# Reshaping a minibinder for a Nitrospira protein

The starting design was a 78-residue minibinder that laid its second strand alongside a strand of the target and rested its first and third helices against a target helix. That target was a putative restriction endonuclease domain-containing protein from Candidatus Nitrospira nitrosa.

Target sequence: MAAPAVQIKRWTRREYDRMAEAGVLGPDERVELLEGEIVTMTPQQSPHSACIGLIDKALRQAFGPSYWIRIQLPLVVDPDSEPEPELAVVHGSPRDYVHEPPRTAV

Starting binder: RKWKIYKVLGARVIIPVDEEDEEEDEEIEKDMEEAGEAIKKAYEDKEEEDEELILQMSPELKAKFQKLFLKMVKKALQ

In silico complex, binder last:
Amino acid sequence: MAAPAVQIKRWTRREYDRMAEAGVLGPDERVELLEGEIVTMTPQQSPHSACIGLIDKALRQAFGPSYWIRIQLPLVVDPDSEPEPELAVVHGSPRDYVHEPPRTAV
Amino acid sequence: RKWKIYKVLGARVIIPVDEEDEEEDEEIEKDMEEAGEAIKKAYEDKEEEDEELILQMSPELKAKFQKLFLKMVKKALQ
């Protein structure tokens, strides 16, 4: 159990999106929203990059053209989480998500 | 409808699934970890630091990797 002598501000996904739109998050900062907390993403290493490339190719072959393989793009997981996973498979095309990122929950 | 997160060499891979199946998910995660270790082993023989394409993965290892992902995809689409 934790005694929160200090309350940590928890950001909603919508607040996070507004911060990004306003340019509050640095243009070179790689961040994502996890359970209300803005966290920095780990820098990629050579094995990590090669792995991403191989997974990308495998997913494109496995899922086919009805699916869009997203690379390090926002995904809405819940009201307080918008991670940017290295890879995410979503149904449809990029045009289907012009106005909002994909969501894992309906 | 639902989504599963798999980890391979630190990469988060999120794939849509119709229903969670703990037994199958554990098998897929084991296969993914094994594939990741195989990729890591093939890569360590070179130790490339730059954006050099170091996919010295043998055709056999590449095929195994694709099989593991195809298996996972087929389950997620059913």
């Amino acid at each position: 159990m934790a005694a929160p002598a200090v309350q940590i501000k928890r950001w909603t996904r919508r607040e996070y999106d507004r911060m990004a739109e306003a340019g509050v998050l640095g243009p070179d900062e790689r961040v994502e929203l996890l359970e209300g907390e803005i966290v920095t993403m780990t820098p990629q290493q050579s094995p990590h990059s090669a792995c991403i490339g191989l997974i990308d190719k495998a997913l494109r072959q496995a899922f086919g053209p009805s699916y869009w393989i997203r690379i390090q793009l926002p995904l809405v997981v819940d009201p307080d989480s918008e991670p940017e996973p290295e890879l995410a498979v979503v149904h449809g095309s990029p045009r289907d998500y012009v106005h909002e990122p994909p969501r894992t929950a309906v | 409808r639902k989504w599963k997160i798999y980890k391979v060499l630190g990469a988060r891979v999120i794939i849509p699934v119709d229903e969670e199946d703990e037994e199958e998910d554990e098998e897929i995660e084991k296969d993914m970890e094994e594939a990741g270790e195989a990729i890591k082993k093939a890569y360590e023989d070179k130790e490339e630091e730059d954006e050099e394409l170091i996919l010295q993965m043998s055709p056999e290892l590449k095929a195994k990797f694709q099989k593991l992902f195809l298996k996972m995809v087929k389950k997620a689409l059913q």

Binder R12 and I14 made backbone hydrogen bonds to the target's E86, L87 and V89, while the third helix covered target L54, I55, A58, A62, F63 and Y67. Below, residues belong to the binder unless attributed to the target.

Nothing here was measured: the structures were predicted, and each effect came from comparing the computed interfaces. Every mutant was built on, and judged against, the running best.

## 1. K2S/Q66L

K2S/Q66L left predicted affinity about the same, and the starting design remained the running best. S2 grazed target A105, while L66 lost glutamine's faint contact with target A58. Both positions appeared peripheral.

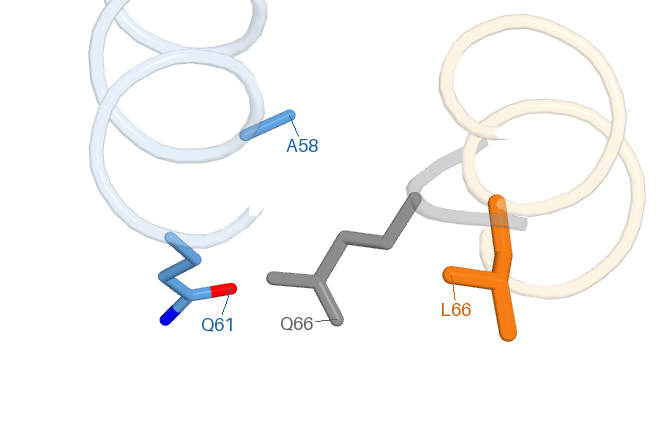
Q66L near target A58 and Q61, with the old side chain gray, the new one orange and target residues blue. In every panel, a dashed line is a polar contact in that particular model; the text goes by what most predictions agree on, which may be fewer bonds.

## 2. V13E/Q66D/V73I

Predicted affinity decreased with V13E/Q66D/V73I, and the mutant was dropped. It could not be placed reliably on the target, so its contacts are unknown. V13 had nestled against target I55 and L87, and V73 against target A62 and F63. A charged glutamate in the first of those oily sites is a plausible culprit, though no swap was tested alone.

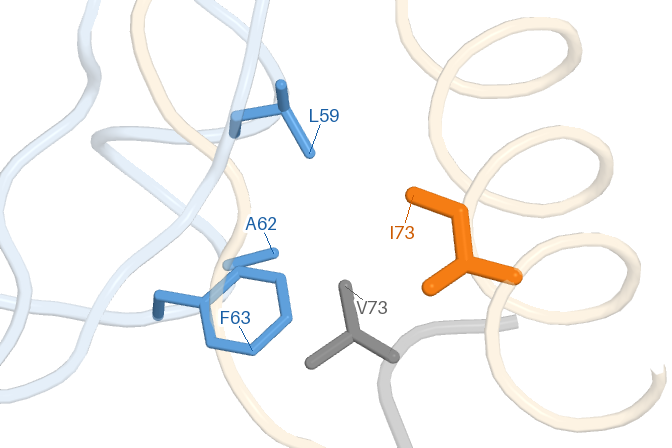
V73I near target L59, A62 and F63, with the mutant overlaid on the earlier pose.

## 3. D50H/L77Q

D50H/L77Q made no real difference to predicted affinity and was not kept. Position 50 had no lasting contact either way. Q77 gave up leucine's hold on target F63 and Y67, but M72 settled against target F63, perhaps compensating.

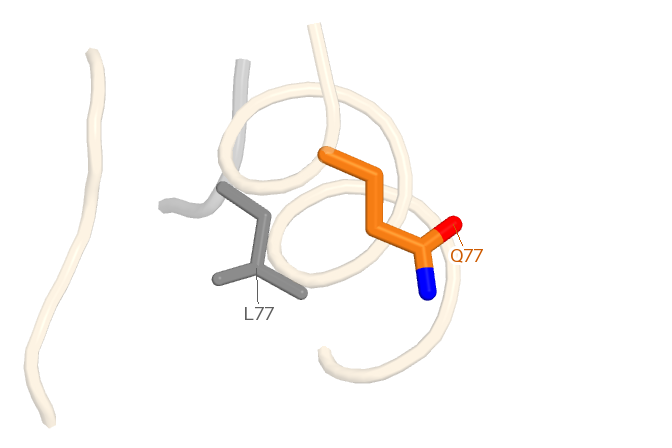
L77Q, with the old binder overlaid on the new pose and no target residue close enough to draw.

## 4. I14G/L77K

I14G/L77K increased predicted affinity and became the running best. Glycine kept the backbone bonds to target L87 and V89 but lost isoleucine's contacts with target L75, P85 and A88. K77 touched target Y67 but no longer target F63.

Those losses do not explain a gain. However, the binder shifted, and W3 traded side-chain contact with target V89 and T104 for target L75, P102 and a hydrogen bond to the target's V89 backbone. That reseating may have helped.

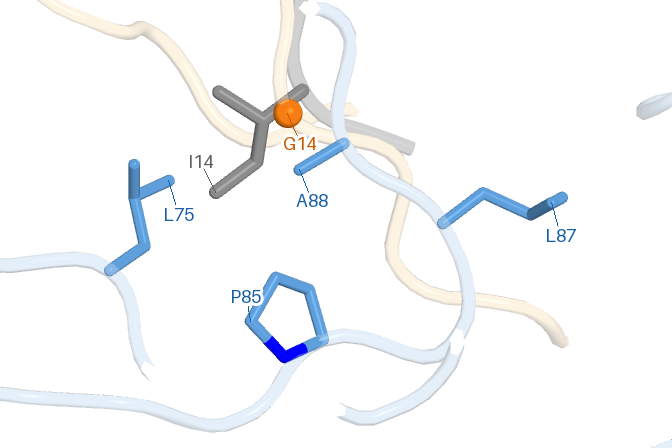
I14G beside target L75, P85, L87 and A88.

## 5. R12Y/K77L

With R12Y/K77L, predicted affinity decreased, so the running best stood. R12 had formed salt bridges with target E32 and E86 and a hydrogen bond to the target's E84 backbone. Tyrosine preserved the strand pairing but lost these links, and L77 only brushed target Y67. Removing a positive charge from an acidic patch was the likelier cost.

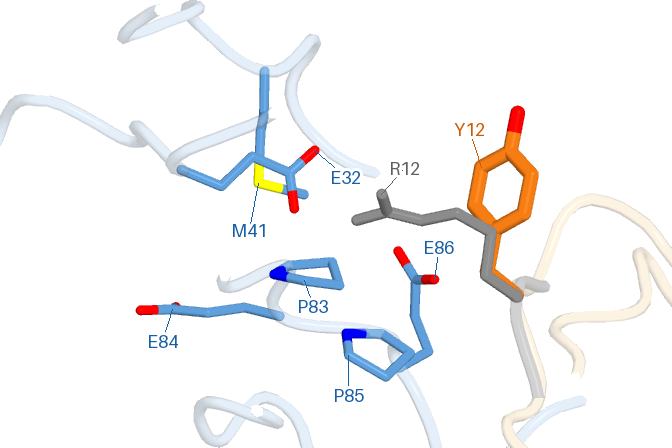
R12Y among target E32, E84, P85 and E86.

## 6. M57I/K77R

Predicted affinity held steady for M57I/K77R, which was set aside. I57 lost methionine's contact with target L54, while R77 exchanged contact with target Y67 for a hydrogen bond to the target's F63 backbone. The changes may have cancelled, or both may have been minor.

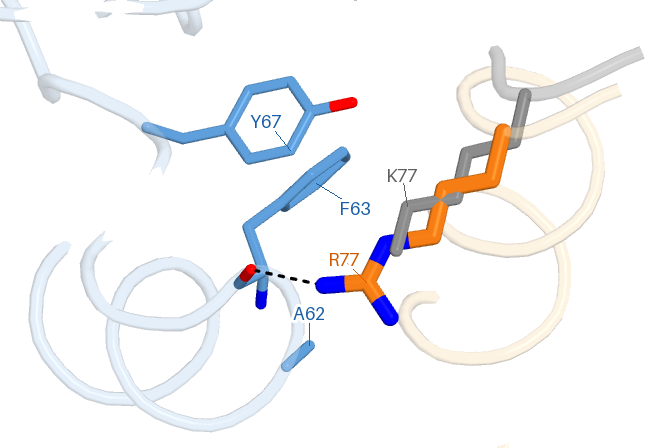
K77R near target A62, F63 and Y67.

## 7. A11I/G14Y

A11I/G14Y increased predicted affinity and took over as the running best. Alanine had touched target P47 and E86; isoleucine reached into a pocket lined by target H48, C51, I52, I55 and E86. Y14 retained the backbone bonds and spread its ring across target L75, P83, P85 and A88. Both swaps buried more nonpolar surface, and either or both could account for the gain.

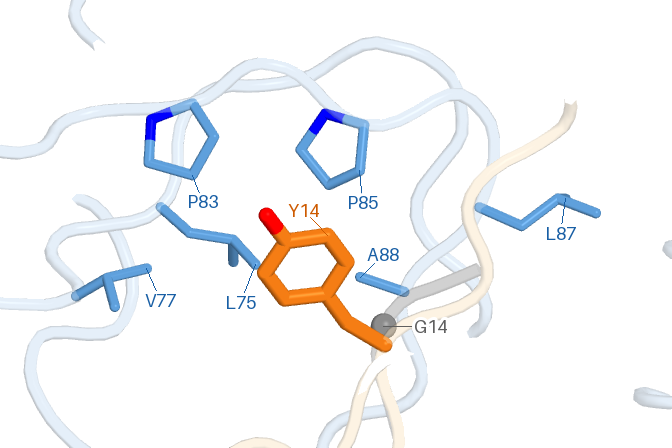
G14Y against target L75, P83, P85 and A88.

## 8. K40L/F69M/M72L

K40L/F69M/M72L brought an increase in predicted affinity, and all three swaps were carried forward. L40 met target P47, where lysine had made no stable contact. M69 kept phenylalanine's contacts with target A58 and L59 but released target I55. L72 sat against target F63, which methionine had only skimmed. A better hydrophobic fit seems likely, though the credit cannot be divided.

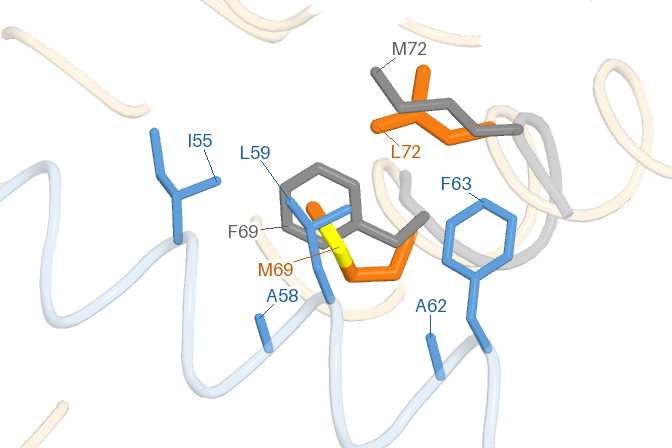
F69M and M72L facing target I55, A58, L59 and F63.

## 9. R1N/P16A/L40A

R1N/P16A/L40A decreased predicted affinity and was discarded. Proline had lain against target V89, A105 and V106, whereas A16 hardly reached target V89. A40 lost target P47, and position 1 moved from target A105 and V106 to target T104 and A105. The smaller side chains probably left nonpolar surface uncovered.

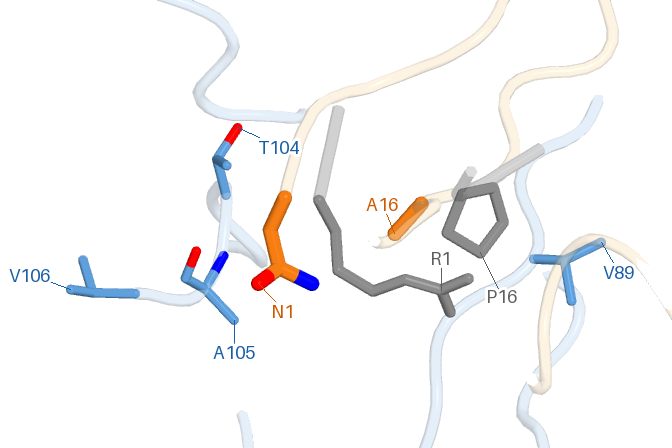
R1N and P16A near target V89, T104, A105 and V106.

## 10. R1H/A76Q

Predicted affinity decreased for R1H/A76Q, leaving the running best in place. H1 touched target A105 and V106, as arginine had. Q76 kept alanine's contact with target F63 and added a hydrogen bond to target Y67, while K77 lost its contact with that tyrosine. The contacts offer no clear explanation, but an extra hydrogen bond did not guarantee improvement.

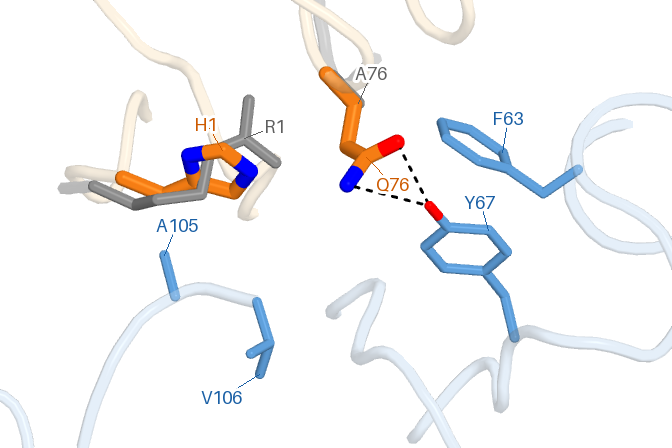
A76Q and R1H, shown with target F63, Y67, A105 and V106.

## 11. G10R/R12Y/I39F

G10R/R12Y/I39F decreased predicted affinity sharply and was not kept. Y12 again lacked the salt bridges to target E32 and E86, and this time also lost target P85. R10 made only glancing contact with target H48 and E86, so it was no substitute. F39 added target L54 to isoleucine's contact with target C51. R12Y was again suspect, although the other swaps may have deepened the drop.

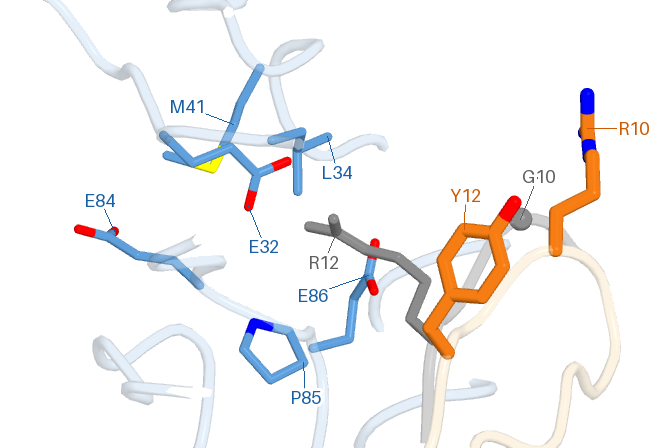
R12Y and G10R near target E32, E84, P85 and E86.

## 12. I11F/Y14F/L72P

I11F/Y14F/L72P caused a large decrease in predicted affinity, and the running best stayed. F14 kept tyrosine's contacts and added target V77. F11 sat differently from isoleucine, leaving target H48 and C51 for target Q44 and I55.

P72 lost target F63, while M69 and V73 lost contacts along the target helix. Proline lacks the backbone hydrogen that a helix needs, so a disturbed third helix is a reasonable explanation.

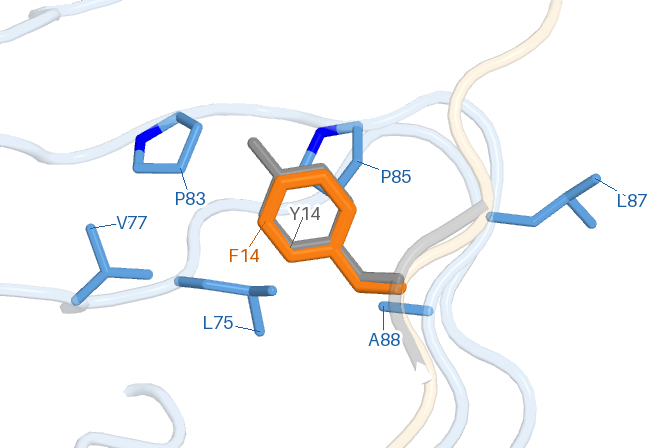
Y14F against target L75, V77, P83, P85 and A88.

## 13. V8L/D45G

Predicted affinity increased with V8L/D45G, making it the running best. Valine had scarcely reached target I55, and the longer leucine closed the gap. I11 also met target I55 and M57 met target L54, although L9 and L40 lost their contacts with target C51 and P47. Position 45 had no stable contact before or after, but glycine could have helped by relaxing its loop.

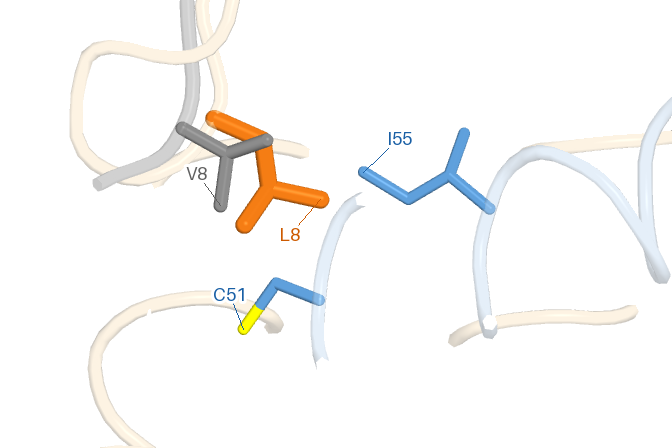
V8L beside target C51 and I55.

## 14. I11A/K77L

I11A/K77L decreased predicted affinity and was dropped. Alanine kept only target E86, vacating the pocket formed by target H48, C51, I52 and I55. Because L77 touched target Y67 just as lysine had, the emptied pocket was the more probable cause, consistent with mutant 7.

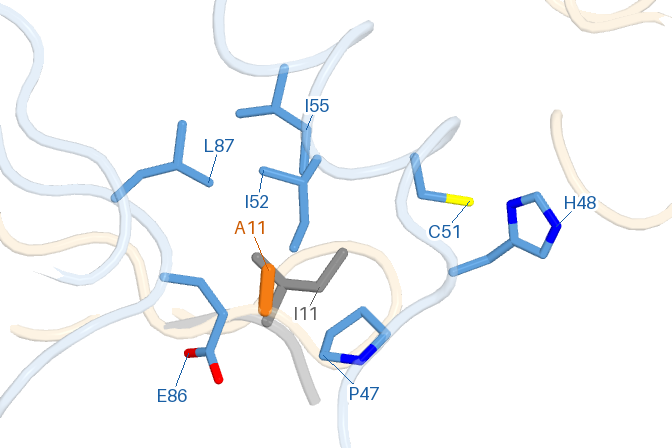
I11A near target H48, C51, I52, I55 and E86.

## 15. R12G/Y14S

After R12G/Y14S, predicted affinity decreased, and neither swap was kept. G12 lost the salt bridges to target E32 and E86, and S14 lost target L75 and P83. Backbone bonds survived at both positions, suggesting that strand pairing could not make up for the missing side chains.

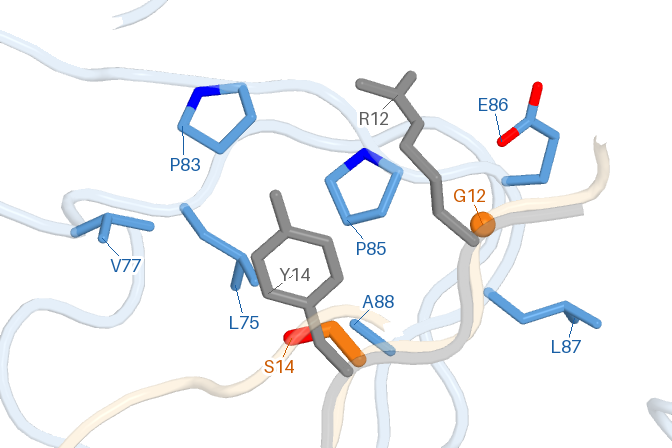
Y14S and R12G near target L75, P83, P85 and E86.

## 16. R1M/G10A

R1M/G10A left predicted affinity essentially unchanged and was not adopted. M1 replaced arginine's contacts with target A105 and V106 with a backbone bond to target A105. A10, like glycine, only grazed target H48 and E86. W3 and P16 lost contacts with the target's tail at no evident net cost.

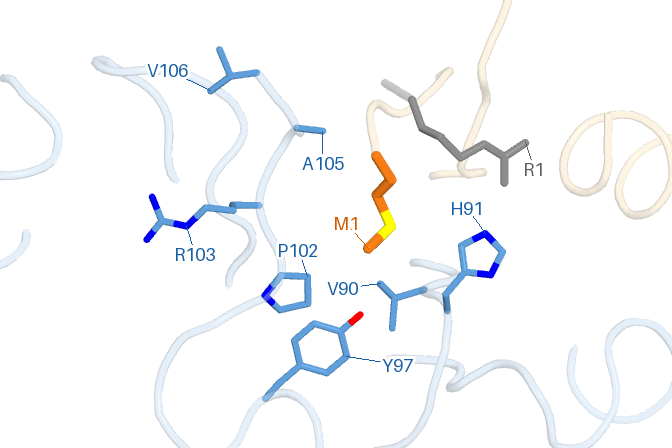
R1M near target R103, A105 and V106.

## 17. R1K/Y43Q

Predicted affinity stayed level with R1K/Y43Q, so the running best was retained. K1 matched arginine's contacts with target A105 and V106. Q43 lost tyrosine's contact with target P47, which apparently contributed little.

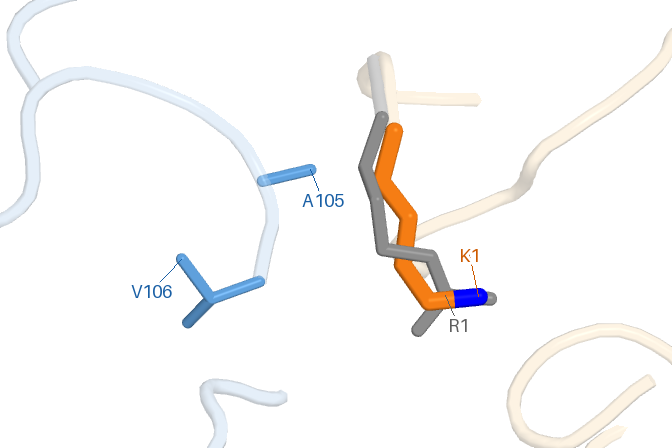
R1K beside target A105 and V106.

## What the target wants

The overall best was mutant 13, with a confidently modelled interface and far higher predicted affinity than the start. It carried V8L/A11I/I14Y/K40L/D45G/F69M/M72L/L77K.

Final binder: RKWKIYKLLGIRVYIPVDEEDEEEDEEIEKDMEEAGEAILKAYEGKEEEDEELILQMSPELKAKFQKLMLKLVKKAKQ

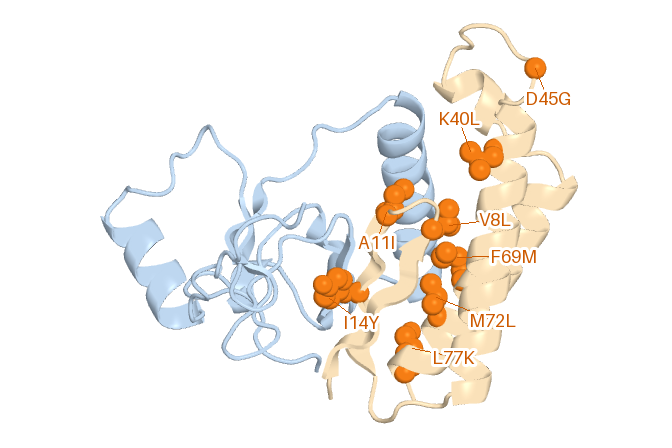
The final complex, with the target pale blue, the binder pale orange and side chains changed from the start as orange spheres.

Since the swaps came in groups, single-position preferences remain inferences. The predictions favor a binder strand paired with target L87 and V89, carrying arginine at 12 for target E32 and E86, isoleucine at 11 for the pocket around target C51 and I52, and tyrosine at 14 over target L75, P83 and P85. Glycine at 14 did feature in an improvement, so a bulky residue was not the only workable arrangement.

Around that strand, they favor nonpolar side chains: L8 against target I55, V13 against target L87, W3 and P16 near target V89, and M69, L72 and V73 along the target helix from A58 to F63. Positions 1, 43 and 77 looked more forgiving. The predictions argue against removing R12, shrinking I11 or P16, burying a charge at 13, and putting proline in the third helix.